Engineer: The surface this binder covers is an exposed strand, flanked by loops and short helices, on a putative restriction endonuclease domain-containing protein from Actinomycetes.

The target sequence is MSVMAVVHRHSELPGEPYDLWMRDELTGVLDLPYDGTRAEIIGGEIVVAPGPKLAHSLIVSDIHEAIAVARAADAEFRWLCVQTQDLNLSDIHDGYIPDLCVMDRDIARRARLDDVHKLLPHQVALAVEVTSPSTAAEDRQPGSRRVRPSKWNGYARVGIEYYLIVDRDPKVAVTTLFTAPDRESGRYRESVNWKFGERIDLPEPFGVSIRTDEWTPWD

The starting 65-residue minibinder is EITEYKVRVEISNGNDDDDDDDDDERKIIMILIVKSDGGTSLKKNVKKIIRRFPGKTIRISIEKI

Analyst: The binder's third strand pairs with target Ile46 and Val48, while its helix rests against target Leu30. Every structure here is predicted, and every binding outcome is inferred from those structures, not measured.

Engineer: Take K35E with G55L. Binder Lys35, in the second strand, lies against target His8, and loop residue Gly55 grazes target Pro50 and Ser134.

Analyst: The ranking holds steady, so the start remains the incumbent, our best design so far. Glu35 meets target Arg9, Leu55 still only grazes, and binder Asp37 gains contacts with target His10 and Ser11, without evident benefit.

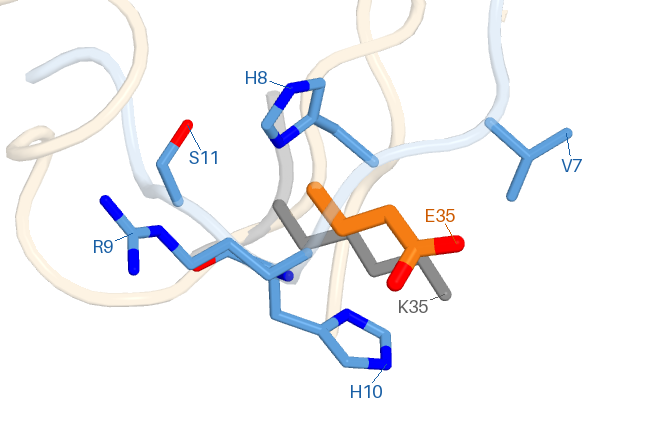
K35E near target His8 and Arg9, with the old side chain gray, the new one orange and target residues blue. Each close-up shows one of several predicted models, with close polar atoms joined by dashes; the text counts only contacts that most of the models share.

Engineer: What about I33R? That second-strand isoleucine brushes target Val6, Val7 and His8.

Analyst: The variant ranks worse and cannot be placed reliably on the target. A charge replacing a hydrophobic side chain may disturb the binder's own packing.

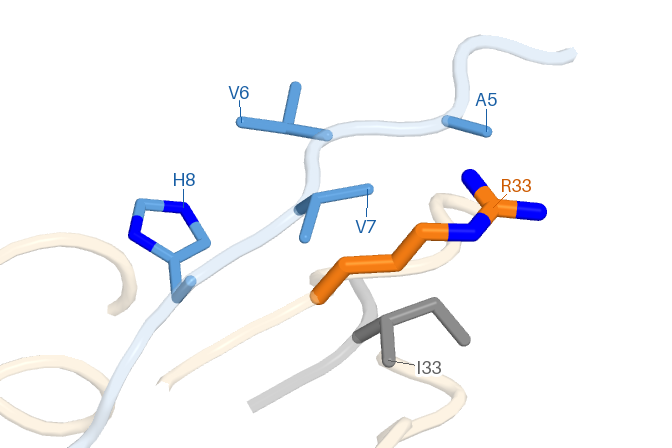
I33R laid onto the earlier pose, beside target Ala5 through His8.

Engineer: And R26Y? Arg26, also in the second strand, has no consistent target partner.

Analyst: Computed binding goes up sharply, making this the incumbent. Tyr26 lies against target Glu138 and hydrogen-bonds to it. The binder shifts, bringing its Ser12 against target Ser134 and its Glu25 against target Ala137, though its Glu10 nears the like-charged target Glu45. The rigid ring probably holds its hydroxyl where the carboxylate can accept a bond.

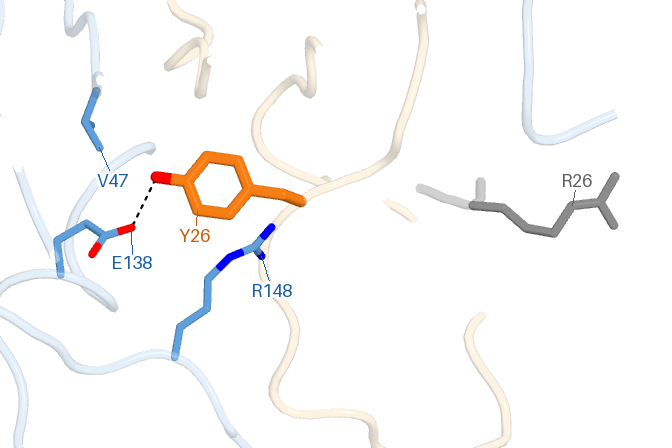
R26Y near target Val47, Glu138 and Arg148, with the old binder laid onto the new pose.

Engineer: How about I31A with S41M? Strand residue Ile31 skims target Val6, and helix residue Ser41 skims target His10 and Ser11.

Analyst: The variant ranks about level and is set aside. Neither new residue holds a target contact, the pose moves, and binder Ile62 leaves target Pro17.

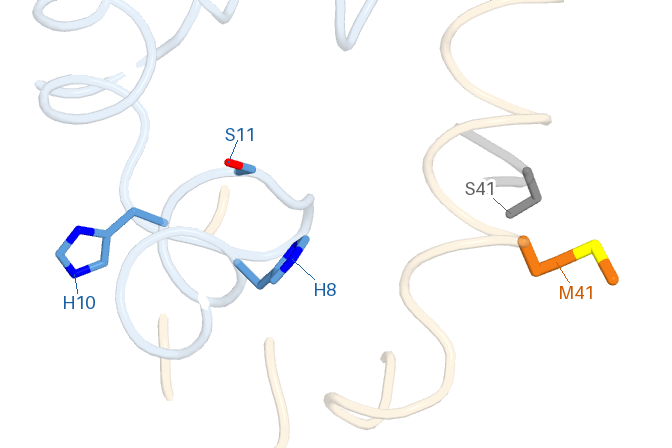
S41M beside target His8, His10 and Ser11.

Engineer: E25G removes the loop side chain resting on target Ala137. What follows?

Analyst: Computed binding hardly changes, and Glu25 stays. That contact disappears, while a shift brings binder Lys43 against target Leu30, perhaps compensating.

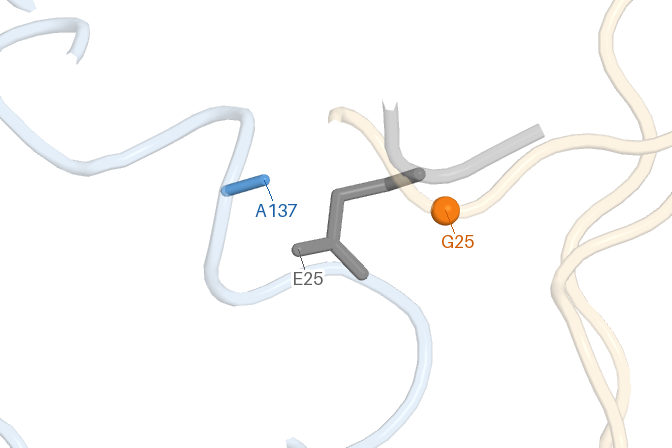
E25G beside target Ala137.

Engineer: Consider Y26W with L42A. Tyr26 bonds to target Glu138, and helix residue Leu42 sits against target Leu30.

Analyst: The pair ranks far worse, with no dependable pose. Tryptophan is bulkier and lacks the hydroxyl, while alanine gives up hydrophobic surface. Either or both could be responsible.

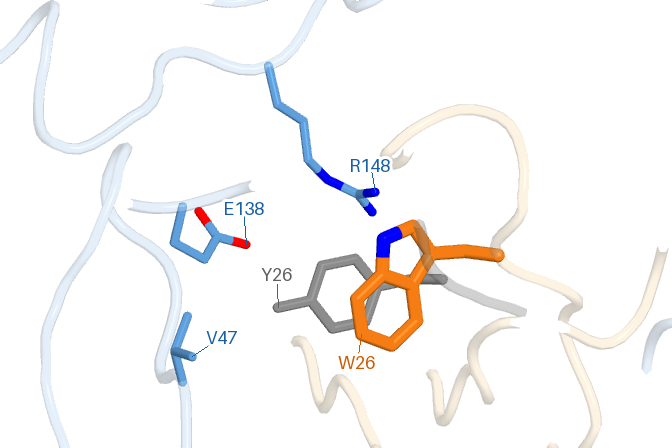
Y26W laid onto the earlier pose, near target Val47, Glu138 and Arg148.

Engineer: What does I31A do alone, trimming the residue that skims target Val6?

Analyst: It ranks much like the incumbent and is not kept. Ala31 has no steady partner. Binder Leu42 gains target Pro14 and binder Lys43 bonds to the backbone of target Gly28, but binder Ile62 loses target Pro17, possibly an even trade.

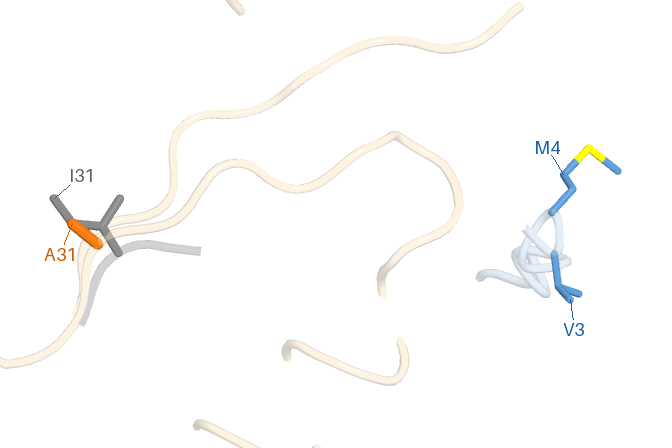
I31A near target Val3 and Met4.

Engineer: And G38Y? This helix glycine lightly touches target His10 and Ser11.

Analyst: The variant is predicted to bind more tightly and becomes the incumbent. In a shifted pose, Tyr38 contacts target Leu20 and hydrogen-bonds to the backbone of target Gly15. Tyrosine seems suited to a spot offering both nonpolar surface and exposed backbone.

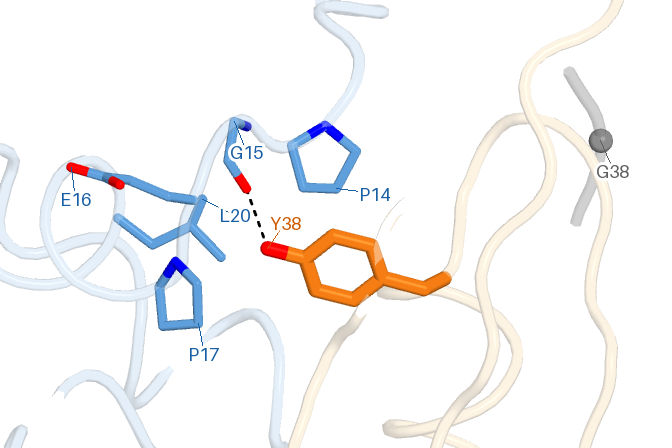
G38Y near target Pro14, Gly15 and Leu20, with the old binder laid onto the new pose.

Engineer: What of D24Y, at a loop aspartate without a regular target contact?

Analyst: Computed binding is essentially unchanged, so Asp24 stays. The tyrosine finds no partner either, suggesting that an aromatic ring needs a surface to settle on.

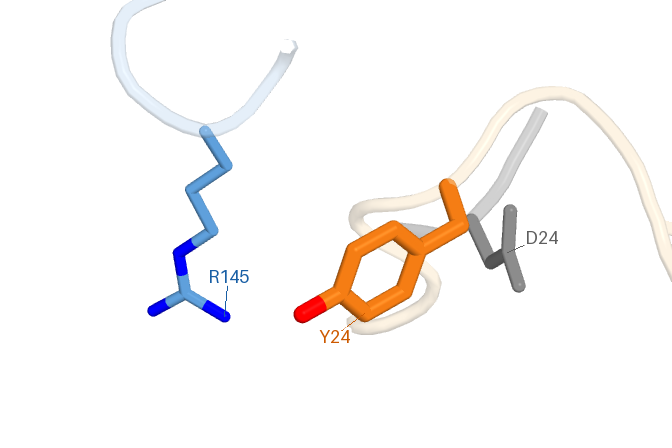
D24Y near target Arg145.

Engineer: I58L alters the third strand, where Ile58 shares a backbone hydrogen bond with target Val48. How does it fare?

Analyst: About the same, and the incumbent stands. Leu58 keeps the bond, as one might expect of a main-chain interaction.

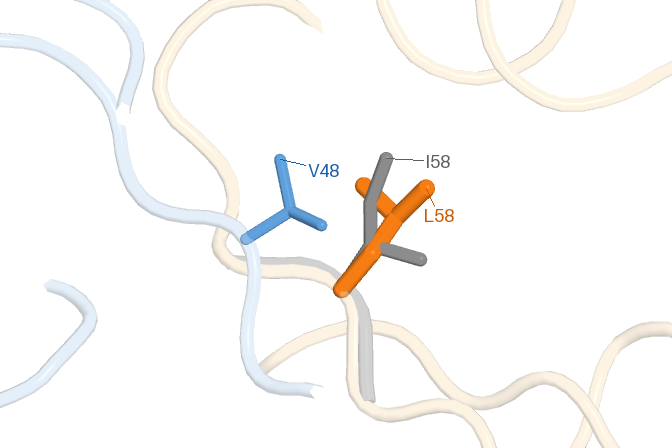
I58L opposite target Val48.

Engineer: How about T40E? That helix threonine has no lasting contact with the target.

Analyst: The ranking barely moves, and Thr40 remains. Glutamate also goes unpartnered, so its charge probably lies outside the interface.

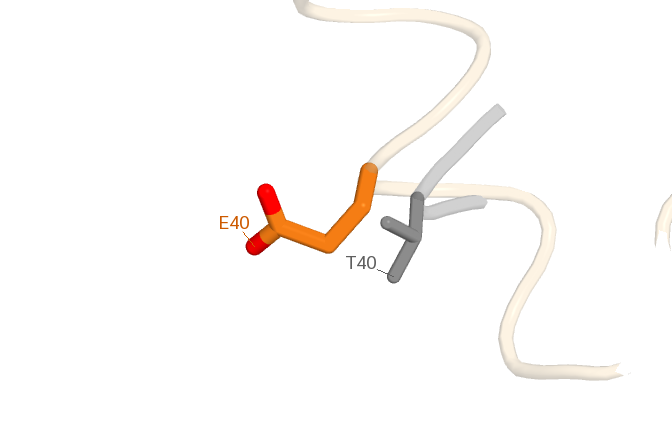
T40E, with no target residue close enough to draw.

Engineer: Take N13T with G39V. Loop residue Asn13 has no steady partner, and helix residue Gly39 just brushes target Val29.

Analyst: Together they are predicted to stabilize the complex, and both join the incumbent. Thr13 stays unengaged, while Val39 nestles against target Leu20 and Val29. Binder Leu42 also reaches that valine, though Tyr26 and Lys43 lose packing against target Glu138 and Asp31, respectively. Filling the hydrophobic patch is a plausible explanation, but neither substitution is tested alone.

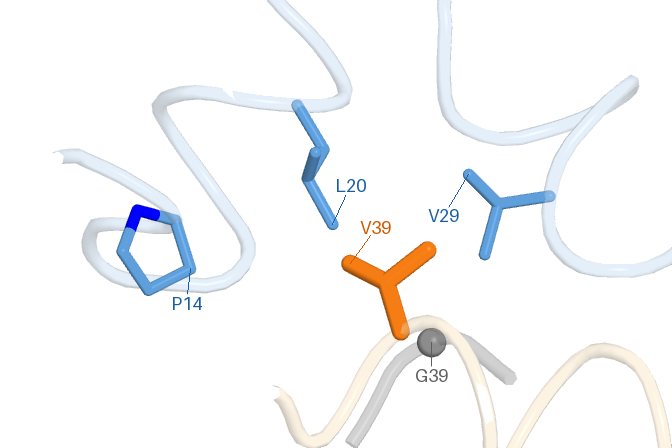
G39V near target Pro14, Leu20 and Val29.

Engineer: What does I58L do in this background, with Ile58 still bonded to target Val48?

Analyst: Computed binding stays level, so isoleucine is retained. The backbone bond persists, and binder Tyr38 adds packing against target Gly15 to little effect.

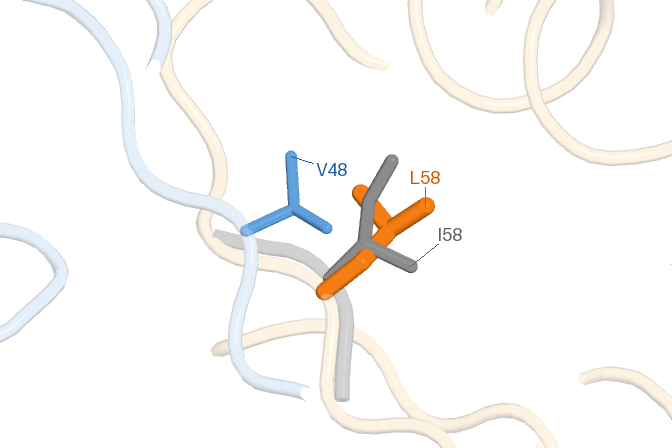
I58L beside target Val48.

Engineer: And Y26N, replacing the tyrosine bonded to target Glu138?

Analyst: That variant is predicted to bind more weakly. Asn26 holds no contact, the pose shifts, and binder Ser12 and Glu25 lose target Ser134 and Ala137. Asparagine can donate hydrogen bonds, but is probably too short here.

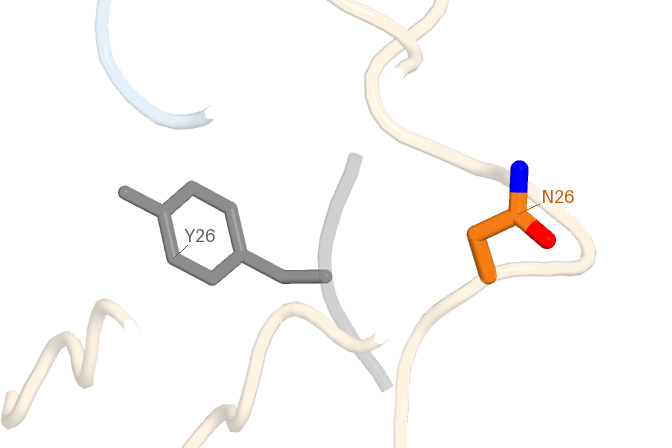
Y26N, with the old binder laid onto the new pose and no target residue close enough to draw.

Engineer: Suppose Y26N comes with I58L, changing the partners of target Glu138 and Val48 together.

Analyst: Computed binding goes down. Leu58 maintains its backbone bond, but Asn26 is unpartnered and the same Ser12 and Glu25 contacts vanish. The single substitutions point to Y26N as the cause.

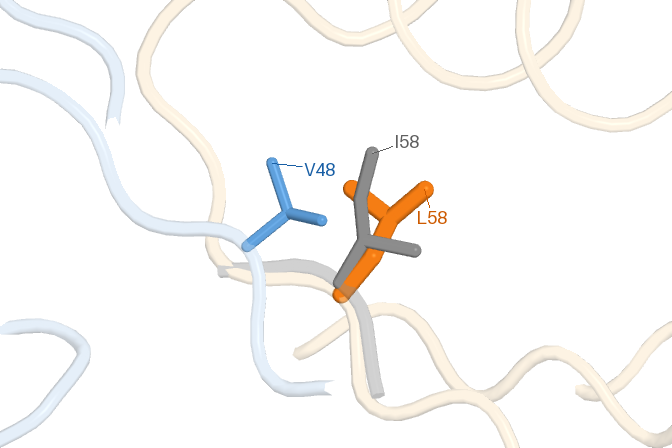
I58L across from target Val48.

Engineer: What about S12I? Ser12, in the first strand, rests on target Ser134.

Analyst: It is predicted to destabilize the complex. Ile12 only grazes target Ser134 and Glu138. Binder Glu25 loses target Ala137 and binder Arg59 loses its bond to target Ile42, although binder Ser61 gains one to target Glu45. The branched side chain may be too bulky for a close approach.

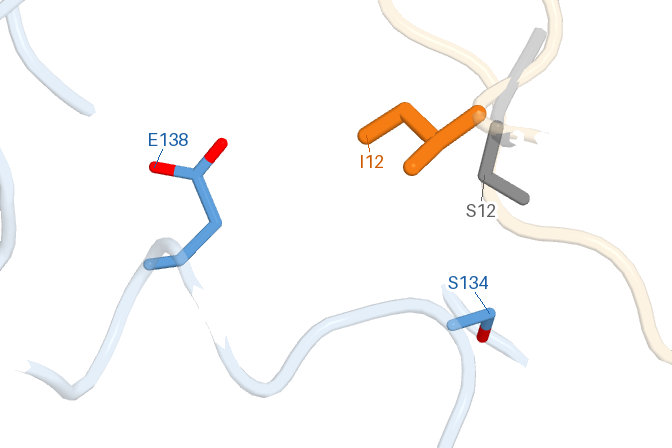
S12I beside target Ser134 and Glu138.

Engineer: And G14N, at a loop glycine with no consistent target contact?

Analyst: It ranks about equal, leaving the incumbent in place. Asn14 likewise engages nothing steadily.

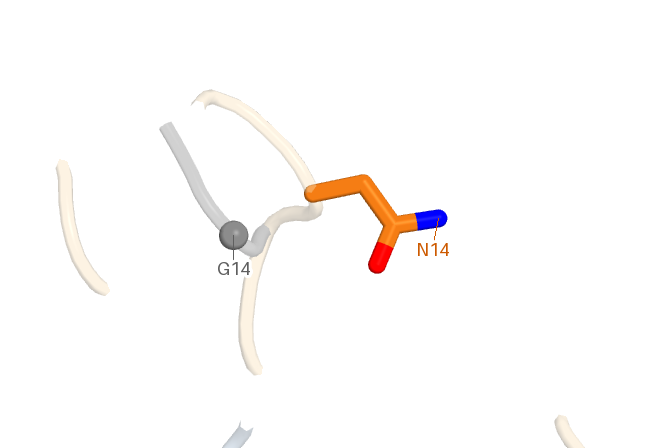
G14N, with no target residue near enough to draw.

Engineer: Which design comes out best overall?

Analyst: The one carrying N13T, R26Y, G38Y and G39V. It ranks far better than the start, and its interface is predicted with confidence.

Its sequence is EITEYKVRVEISTGNDDDDDDDDDEYKIIMILIVKSDYVTSLKKNVKKIIRRFPGKTIRISIEKI

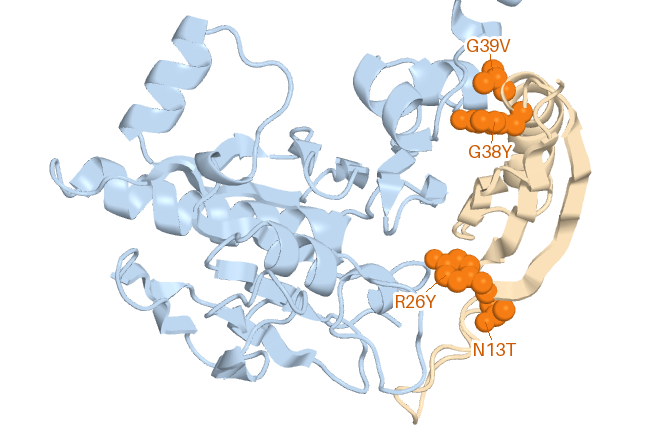
The whole final complex, with the target pale blue, the binder pale orange and side chains that differ from the start as orange spheres.

Engineer: So what does this target want from a binder?

Analyst: The predictions favor a paired strand with support on both sides. Binder Ile58 and Ile60 make backbone bonds to target Val48 and Ile46, and leucine serves about as well at 58. Binder Arg59 forms salt bridges with target Glu45 and Glu138, and binder Lys47 with target Asp31, though no variant tests them.

On one side, the favored binder has tyrosine at 26, reaching target Glu138, and a small serine at 12, against target Ser134. On the other, its helix offers Tyr38 to the Gly15 backbone and Leu20 of the target, while nonpolar Val39, Leu42 and Val46 cover target Leu20, Val29 and Leu30.

The predictions argue against asparagine at binder position 26, isoleucine at 12, arginine at 33, and Y26W combined with L42A. Substitutions at 14, 24 and 40, which find no target partner, leave computed binding about where it is.